The starting design is a 124-residue nanobody against a papain-family (peptidase C1A) protein from Strongyloidea nematodes.

Target sequence: MLGGGRCVSNERPSKHLSAIDIISCCNDCGYGCSGGQALKAWNYAIREGVPTGGRYGTEGVCKPYYFHPCGRHANQTYYGECPLAHRTPQCFKACHPYYPVGYNEDKIFGKTAYQLPNDEKAIMREIMTNGPVAASMRLHADFAFYRRGVYINTGGRDRGGHAVKIIGWGTENGTPYWLIANSYNFDWGEKGYFRMIRGKNNCKIEEKVVAGTMNVEKYL

Starting nanobody: ELQLVESGGGLVQAGGSLTVSCAASGRTSAINDMGWSRQAPGKERELVAGITDGGSTFYADSVKGRFTISRDNAKNTLYLQMNSLKPEDTAMYYCAAVILIETKGVITGLMFYWGQGTQVTVSG

A model of the two together, with the target as the first chain:
């Protein structure tokens, strides 16, 4: 009998854009919560460019994430308990002091940004052709209890929008799913990923999907 | 640090009732949501029931109408009343608590805590 297939794209650029620069310096972007905000972040990248970044402590980049990971997590240094809220950091148009490239010099510019139609096949084609896409989902209380498997919302209060990255898809025992990178810690879900039922617009995952391309130039 | 300790598990006949409890200690004022999950032998852990800080409840389809979740915020205790128990309800039952992390009123992350579990066995 046919088993489920899995497709994961790796066509997107490997450079990491500074999330903290977007959060602090893009006044109209909001904080990464919905597909509309993802499109605004893409348009900021096209208009202003975004320097390199990474997780807290990433070396060799302009603006790594400012906030250390918090709480106790497997295989991770304990930095203390998580604060209940974060303030939006002040916009500094400068790289950290030990990075040898200037802020404006380190910027990577977006080329295109677009919202995909609410169409399972169109999203699959985009991922296969151009790599992972940004999506927005409605965050329901039952999602916090996800551990493994294909998530289907079964209840719980809607707590607002949640931004994720769809990196692929597959089928498990006849159940189609999206493979999704979450923004929580590595020890949440399936190594920081989760799977969600595909083709049902579950949690509105398929209606605010955003993709884009970057101006990537090679210098020797 | 937030700690969760379950109690009240045991052996019960099919059709019977049982209450399991979960005592929370430590950073309890920060808890937003609590819930019960279960893991039967050879199966994945599954959500059984949850309750929000505002008192709204939700249940897995397999337990709706038979199980009731409640919490006593004064005692920092979560309860699961299980009625009309079936052999397929046999599992290790885990208490869970969720602390939501917000930035400018938007949820940007969560902390998730589990207890050690309490065994419920339904015979017959």
């Amino acid at each position: 009998m046919l088993g489920g297939g899995r497709c994961v794209s790796n066509e997107r650029p490997s450079k990491h854009l500074s999330a903290i620069d977007i959060i602090s310096c893009c006044n109209d972007c909001g904080y990464g919560c919905s597909g509309g905000q993802a499109l605004k972040a893409w348009n900021y990248a096209i208009r202003e460019g975004v320097p390199t970044g990474g997780r807290y402590g990433t070396e060799g980049v302009c603006k790594p994430y400012y906030f250390h990971p918090c709480g106790r997590h497997a295989n991770q240094t304990y930095y203390g308990e998580c604060p209940l809220a974060h303030r939006t950091p002040q916009c500094f148009k400068a790289c950290h002091p030990y990075y040898p490239v200037g802020y404006n010099e380190d910027k990577i510019f977006g080329k295109t940004a677009y919202q995909l139609p609410n169409d399972e096949k169109a999203i699959m084609r985009e991922i296969m052709t151009n790599g992972p896409v940004a999506a927005s989902m409605r965050l329901h209380a039952d999602f916090a209890f996800y551990r493994r498997g294909v998530y289907i919302n079964t209840g719980g209060r809607d707590r607002g929008g949640h931004a994720v990255k769809i990196i692929g898809w597959g089928t498990e025992n006849g159940t189609p799913y999206w493979l999704i990178a979450n923004s929580y810690n590595f020890d949440w879900g399936e190594k920081g990923y989760f799977r969600m039922i595909r083709g049902k617009n579950n949690c509105k995952i398929e209606e605010k999907v955003v993709a884009g391309t970057m101006n990537v130039e090679k210098y020797l | 640090e937030l700690q969760l300790v379950e109690s009240g598990g045991g052996l019960v006949q099919a059709g019977g009732s049982l209450t399991v409890s979960c005592a929370a200690s430590g950073r309890t004022s920060a808890i937003n949501d609590m819930g019960w999950s279960r893991q039967a032998p050879g199966k994945e852990r599954e959500l059984v029931a949850g309750i929000t800080d505002g008192g709204s409840t939700f249940y897995a389809d397999s337990v709706k109408g038979r199980f009731t979740i409640s919490r006593d915020n004064a005692k920092n205790t979560l309860y699961l009343q299980m009625n009309s128990l079936k052999p397929e309800d046999t599992a290790m039952y885990y208490c869970a608590a969720v602390i939501l992390i917000e930035t400018k009123g938007v949820i940007t992350g969560l902390m998730f805590y589990w207890g050690q579990g309490t065994q419920v066995t339904v015979s017959g």

All structures and binding outcomes here are computed, not measured. Numbering runs sequentially along each chain and follows no antibody scheme.

The nanobody's CDR3 loop makes much of the interface. Its Ala96, Val98, Leu110 and Phe112 gather around a target helix bearing Ala144 and Phe145, Ile107 rests against target Leu139 and Arg159, and Glu102 forms backbone hydrogen bonds with target Leu84 and His86. Phe58 in CDR2 also leans on the helix. Salt bridges join binder Arg27 to target Glu81, binder Asp33 and Asp53 to target Arg159, and framework Glu1 and Glu44 to target Arg72 and Arg148, respectively. Each variant is compared with the reference, the best design so far.

Between the starting design and the Phe112Thr variant, the better predicted binder is the variant, by far. The phenylalanine lies against target Ala144 and Phe145, whereas threonine hydrogen-bonds to the Ala144 backbone, and binder Trp114 now reaches Phe145. The smaller side chain probably supplies a polar anchor while making room for the tryptophan. This variant becomes the reference.

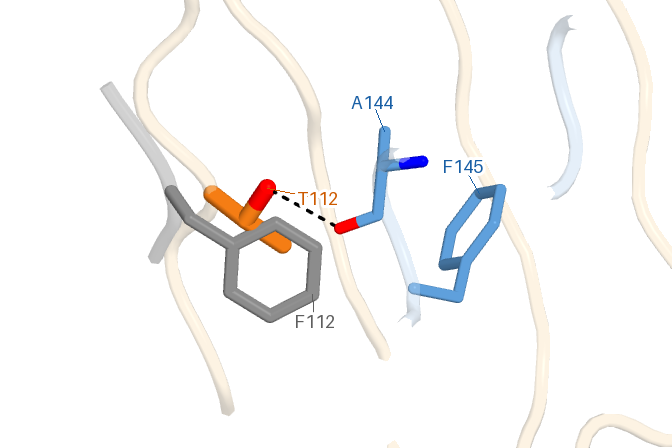
Phe112Thr beside target Ala144 and Phe145, with the old side chain gray, the new one orange and target residues blue. Each close-up shows one of several predicted models, with close polar atoms joined by dashes; the discussion ignores those that don't recur across predictions.

Introduced into this binder, Thr103Leu is predicted to be neutral. The CDR3 side chain trades target Tyr31 and Cys33 for His86, apparently an even exchange, and the reference stands.

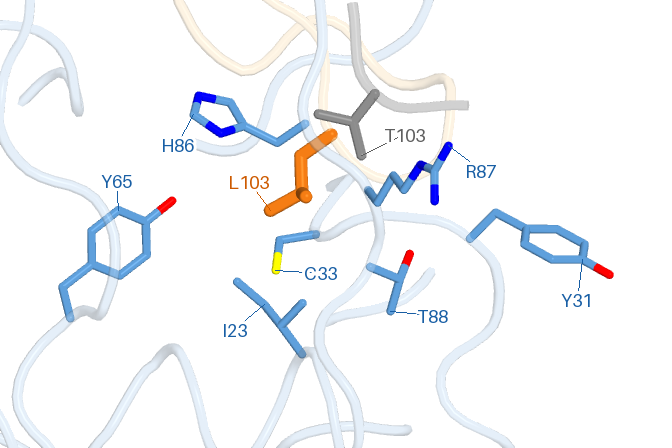
Thr103Leu near target Tyr31, Cys33 and His86.

The Leu110Val variant is expected to bind about as well as the reference. Both hydrophobic side chains touch target Ala144 and Tyr184, so leucine's extra carbon appears dispensable. Leu110 stays.

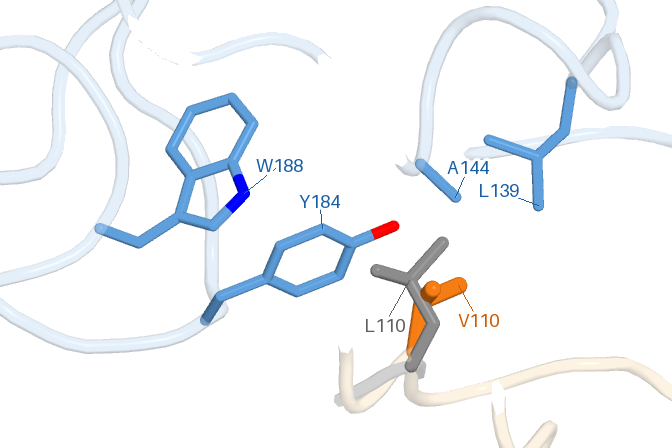
Leu110Val among target Leu139, Ala144, Tyr184 and Trp188.

As for Asp33Val + Val98Phe, the pair weakens predicted affinity and is dropped. In CDR1, valine gives up the salt bridge to target Arg159 for contact with Ala141 and Phe145. Phe98 meets the same helix residues as Val98, but binder Thr112 loses its hydrogen bond and Trp114 its contact with target Phe145. Lost charge pairing, crowding or both could be responsible.

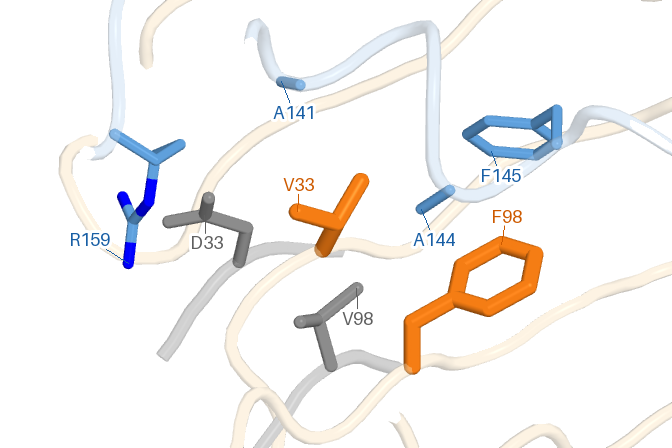
Asp33Val + Val98Phe with target Ala141, Ala144, Phe145 and Arg159.

The Gly109Asp replacement seems to help in the prediction. Glycine only grazes target Tyr184, while aspartate settles against it, and binder Lys104 picks up target Thr88. No salt bridge appears, so the gain may come from added contact or a less flexible CDR3. This is the new reference.

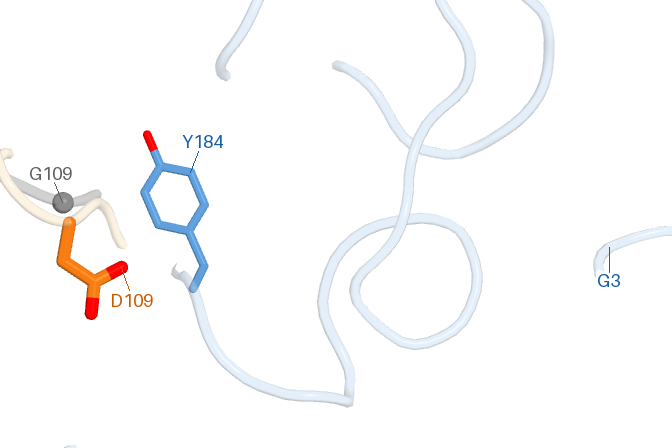
Gly109Asp with target Gly3 and Tyr184.

Of the reference and the Ala96Leu variant, the better predicted binder is the reference. Leucine adds target Ala144 to alanine's contact with Phe145, but binder Val98 loses that phenylalanine and Ile107 loses target Leu139. Extra bulk at the base of CDR3 seems to displace its neighbours, at a cost that new contacts between binder Lys104 and target Ile23 do not repay.

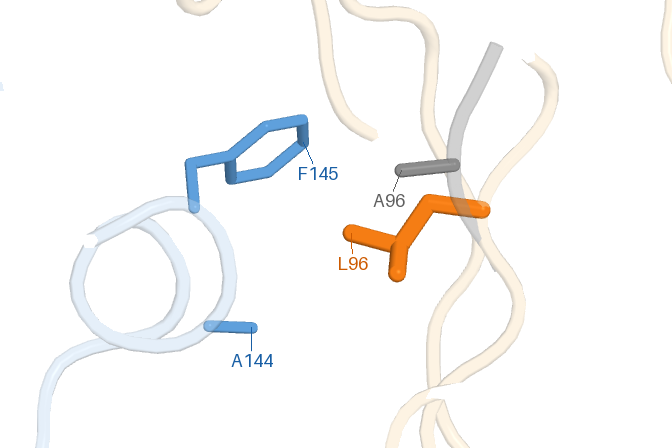
Ala96Leu beside target Ala144 and Phe145.

Introduced together, Val106Ile + Met111Thr are neutral for modelled binding and are not kept. Position 106 only skims the target with either side chain, and threonine loses methionine's contacts with target His73 and Cys82. The backbone bonds of binder Glu102 disappear, while Gly105 gains one to target Gly161, so losses and gains may cancel.

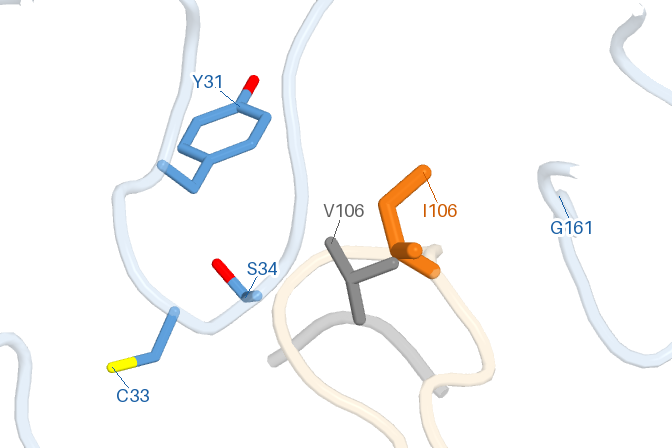
Val106Ile near target Tyr31, Cys33, Ser34 and Gly161.

The Thr103Pro + Lys104Gly variant is predicted to bind worse and is set aside. Position 103 moves from target Tyr31 to His86, and glycine, with no side chain, gives up lysine's contact with target Thr88. Both replacements also alter backbone flexibility, and their effects cannot be separated.

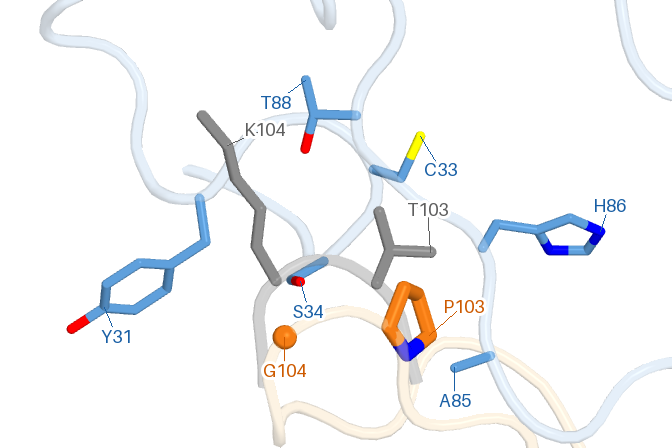
Thr103Pro + Lys104Gly with target Tyr31, His86 and Thr88.

As for Glu102Arg + Val106Ile, the pair improves predicted affinity and joins the reference. Arg102 keeps the backbone bonds to target Leu84 and His86, though it sits near the like-charged Arg159. Ile106 lies against target Tyr31, which valine scarcely reaches. That hydrophobic contact is a plausible source of the gain, but neither replacement is tested alone.

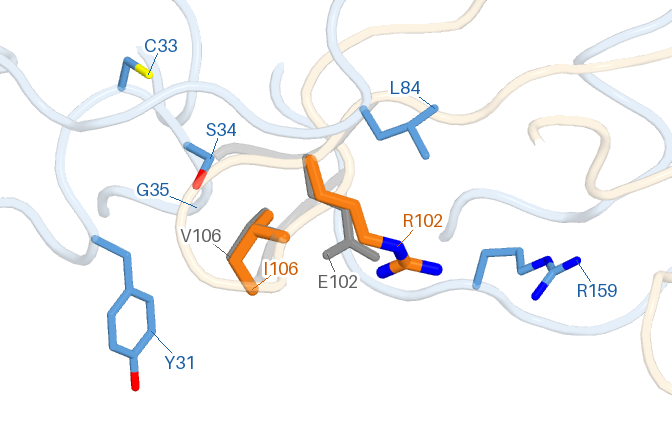
Glu102Arg + Val106Ile with target Tyr31, Leu84 and Arg159.

The Ile107Arg replacement seems to hurt badly in the model and is discarded. Isoleucine nestles against target Leu139 and Arg159, whereas arginine leaves that site and merely brushes target Ile23 and Tyr65. A positive charge is probably ill suited to a spot formed by a leucine and another arginine.

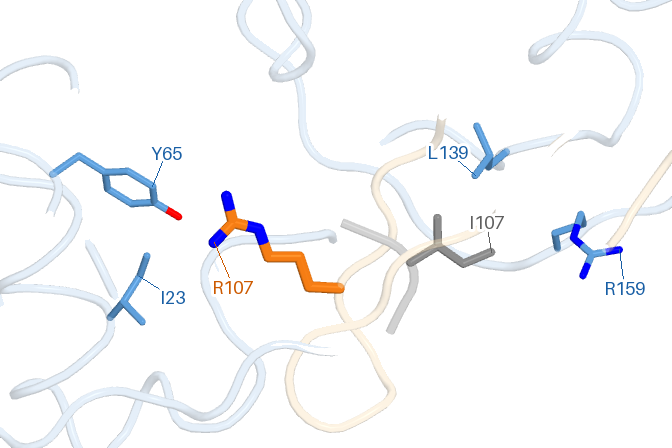
Ile107Arg with target Ile23, Tyr65, Leu139 and Arg159.

Of the reference and the Met111Gln variant, neither is the better predicted binder. Glutamine, similar in length but polar, keeps target Cys82 and loses His73, suggesting that the histidine contact matters little. Met111 remains.

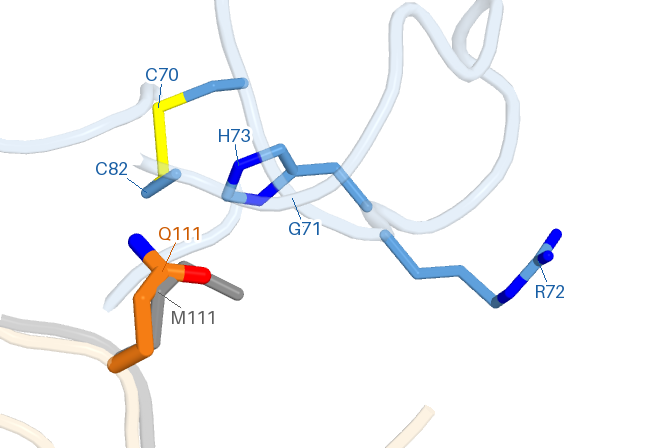
Met111Gln near target Gly71, His73 and Cys82.

Introduced into CDR2, Phe58Asn is a predicted setback. Asparagine still touches target Gly155 and Gly156 but no longer reaches Ala141 and Asp142. The broad aromatic ring, which is retained, seems useful because it spans both loop and helix.

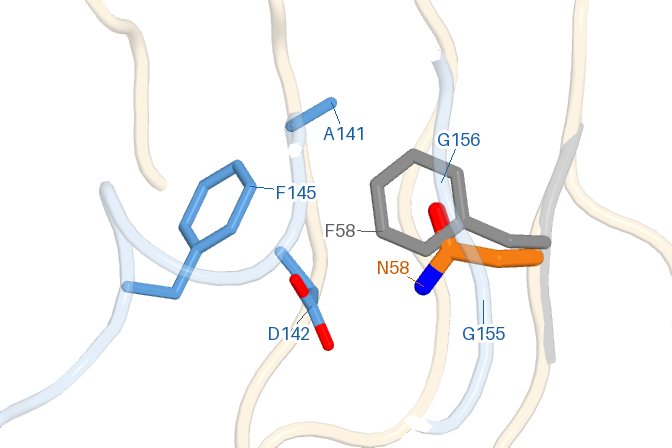
Phe58Asn with target Ala141, Asp142, Gly155 and Gly156.

The Gly35Lys + Ala96Tyr variant is expected to bind far worse. In the reference, which stands, Gly35 of CDR1 lies just within reach of target Phe145 and Ala96 rests on it. The variant cannot be placed reliably on the target, so contacts offer no explanation, although crowding by these large side chains is a reasonable guess.

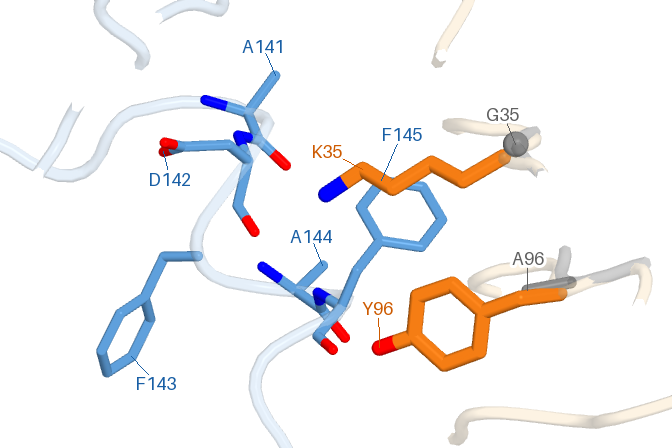
Gly35Lys + Ala96Tyr laid onto the reference pose, with target Ala141 through Phe145.

As for Ile106Tyr, it weakens computed affinity, and isoleucine stays. Tyrosine keeps target Tyr31, adds Gly161, His162 and Ala163, and hydrogen-bonds to Ser136. The contacts do not explain the decline: touching more of the target is no guarantee of a better design.

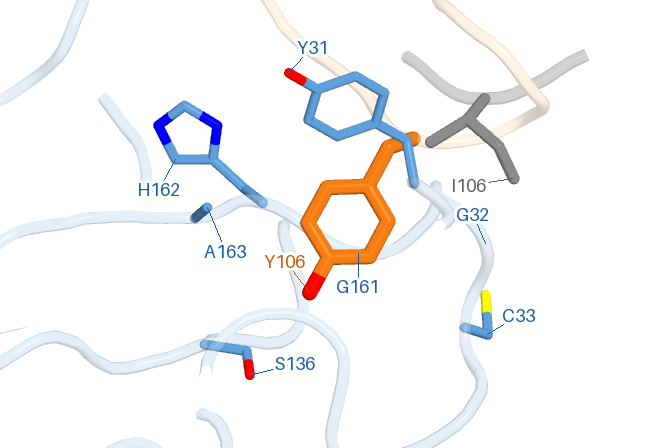
Ile106Tyr among target Tyr31, Ser136, Gly161, His162 and Ala163.

The Arg27Asn + Arg102Asn pair seems to hurt greatly in the prediction and is not kept. In CDR1, the short, neutral Asn27 loses the salt bridge to target Glu81 and the hydrogen bond to the Cys82 backbone. Asn102 preserves the backbone bonds and adds contact with target Ala85. This points toward position 27, though no variant isolates it.

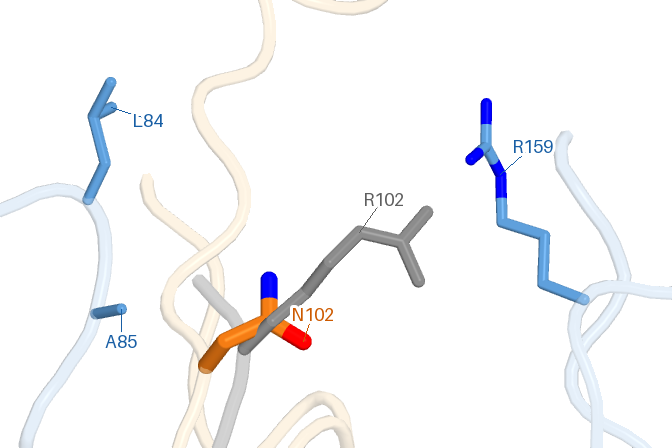
Arg102Asn with target Leu84, Ala85 and Arg159.

Of the reference and the Asp109Phe variant, the better predicted binder is the reference. Phenylalanine leaves target Tyr184 for Cys82, binder Ile101 shifts from that cysteine to target Leu84, and binder Arg27 loses its salt bridge. The large ring appears to intrude on a site that is already occupied.

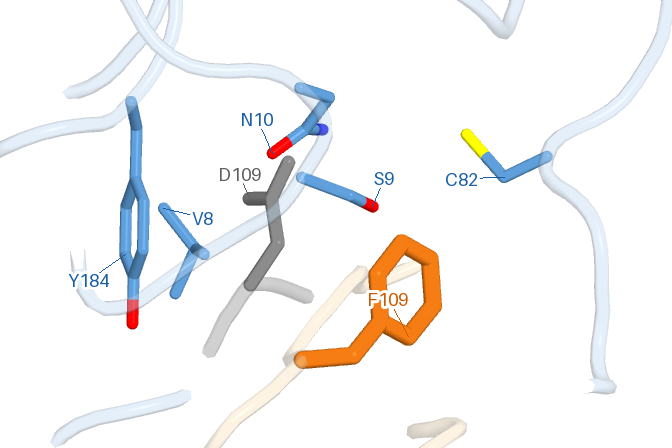
Asp109Phe with target Cys82 and Tyr184.

The best design overall carries Glu102Arg + Val106Ile + Gly109Asp + Phe112Thr. It is predicted to bind far better than the start, with a confidently modelled interface.

Final nanobody: ELQLVESGGGLVQAGGSLTVSCAASGRTSAINDMGWSRQAPGKERELVAGITDGGSTFYADSVKGRFTISRDNAKNTLYLQMNSLKPEDTAMYYCAAVILIRTKGIITDLMTYWGQGTQVTVSG

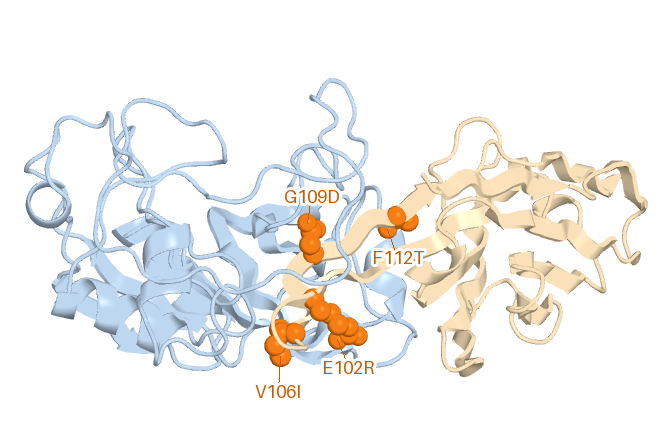
The final complex, with the target pale blue, the binder pale orange and side chains that differ from the start as orange spheres.

The predictions favor a close, uncrowded fit around target Ala144 and Phe145: a small binder residue at 96, threonine at 112 to bond with the backbone, and Gly35, Val98 and Trp114 left in place. They also favor an aromatic ring at 58, hydrophobic isoleucine at 107 against target Leu139, and aspartate at 109 against target Tyr184. Ile106, beside target Tyr31, is favored together with Arg102, whose backbone pairs with target Leu84 and His86. The salt bridges of binder Arg27 and Asp33 look worth keeping, though both residues are replaced only in paired variants.

Binder positions 103, 110 and 111 tolerate modest changes. The predictions argue against extra bulk at 96, large rings at 106 or 109, a short polar residue at 58 and a positive charge at 107.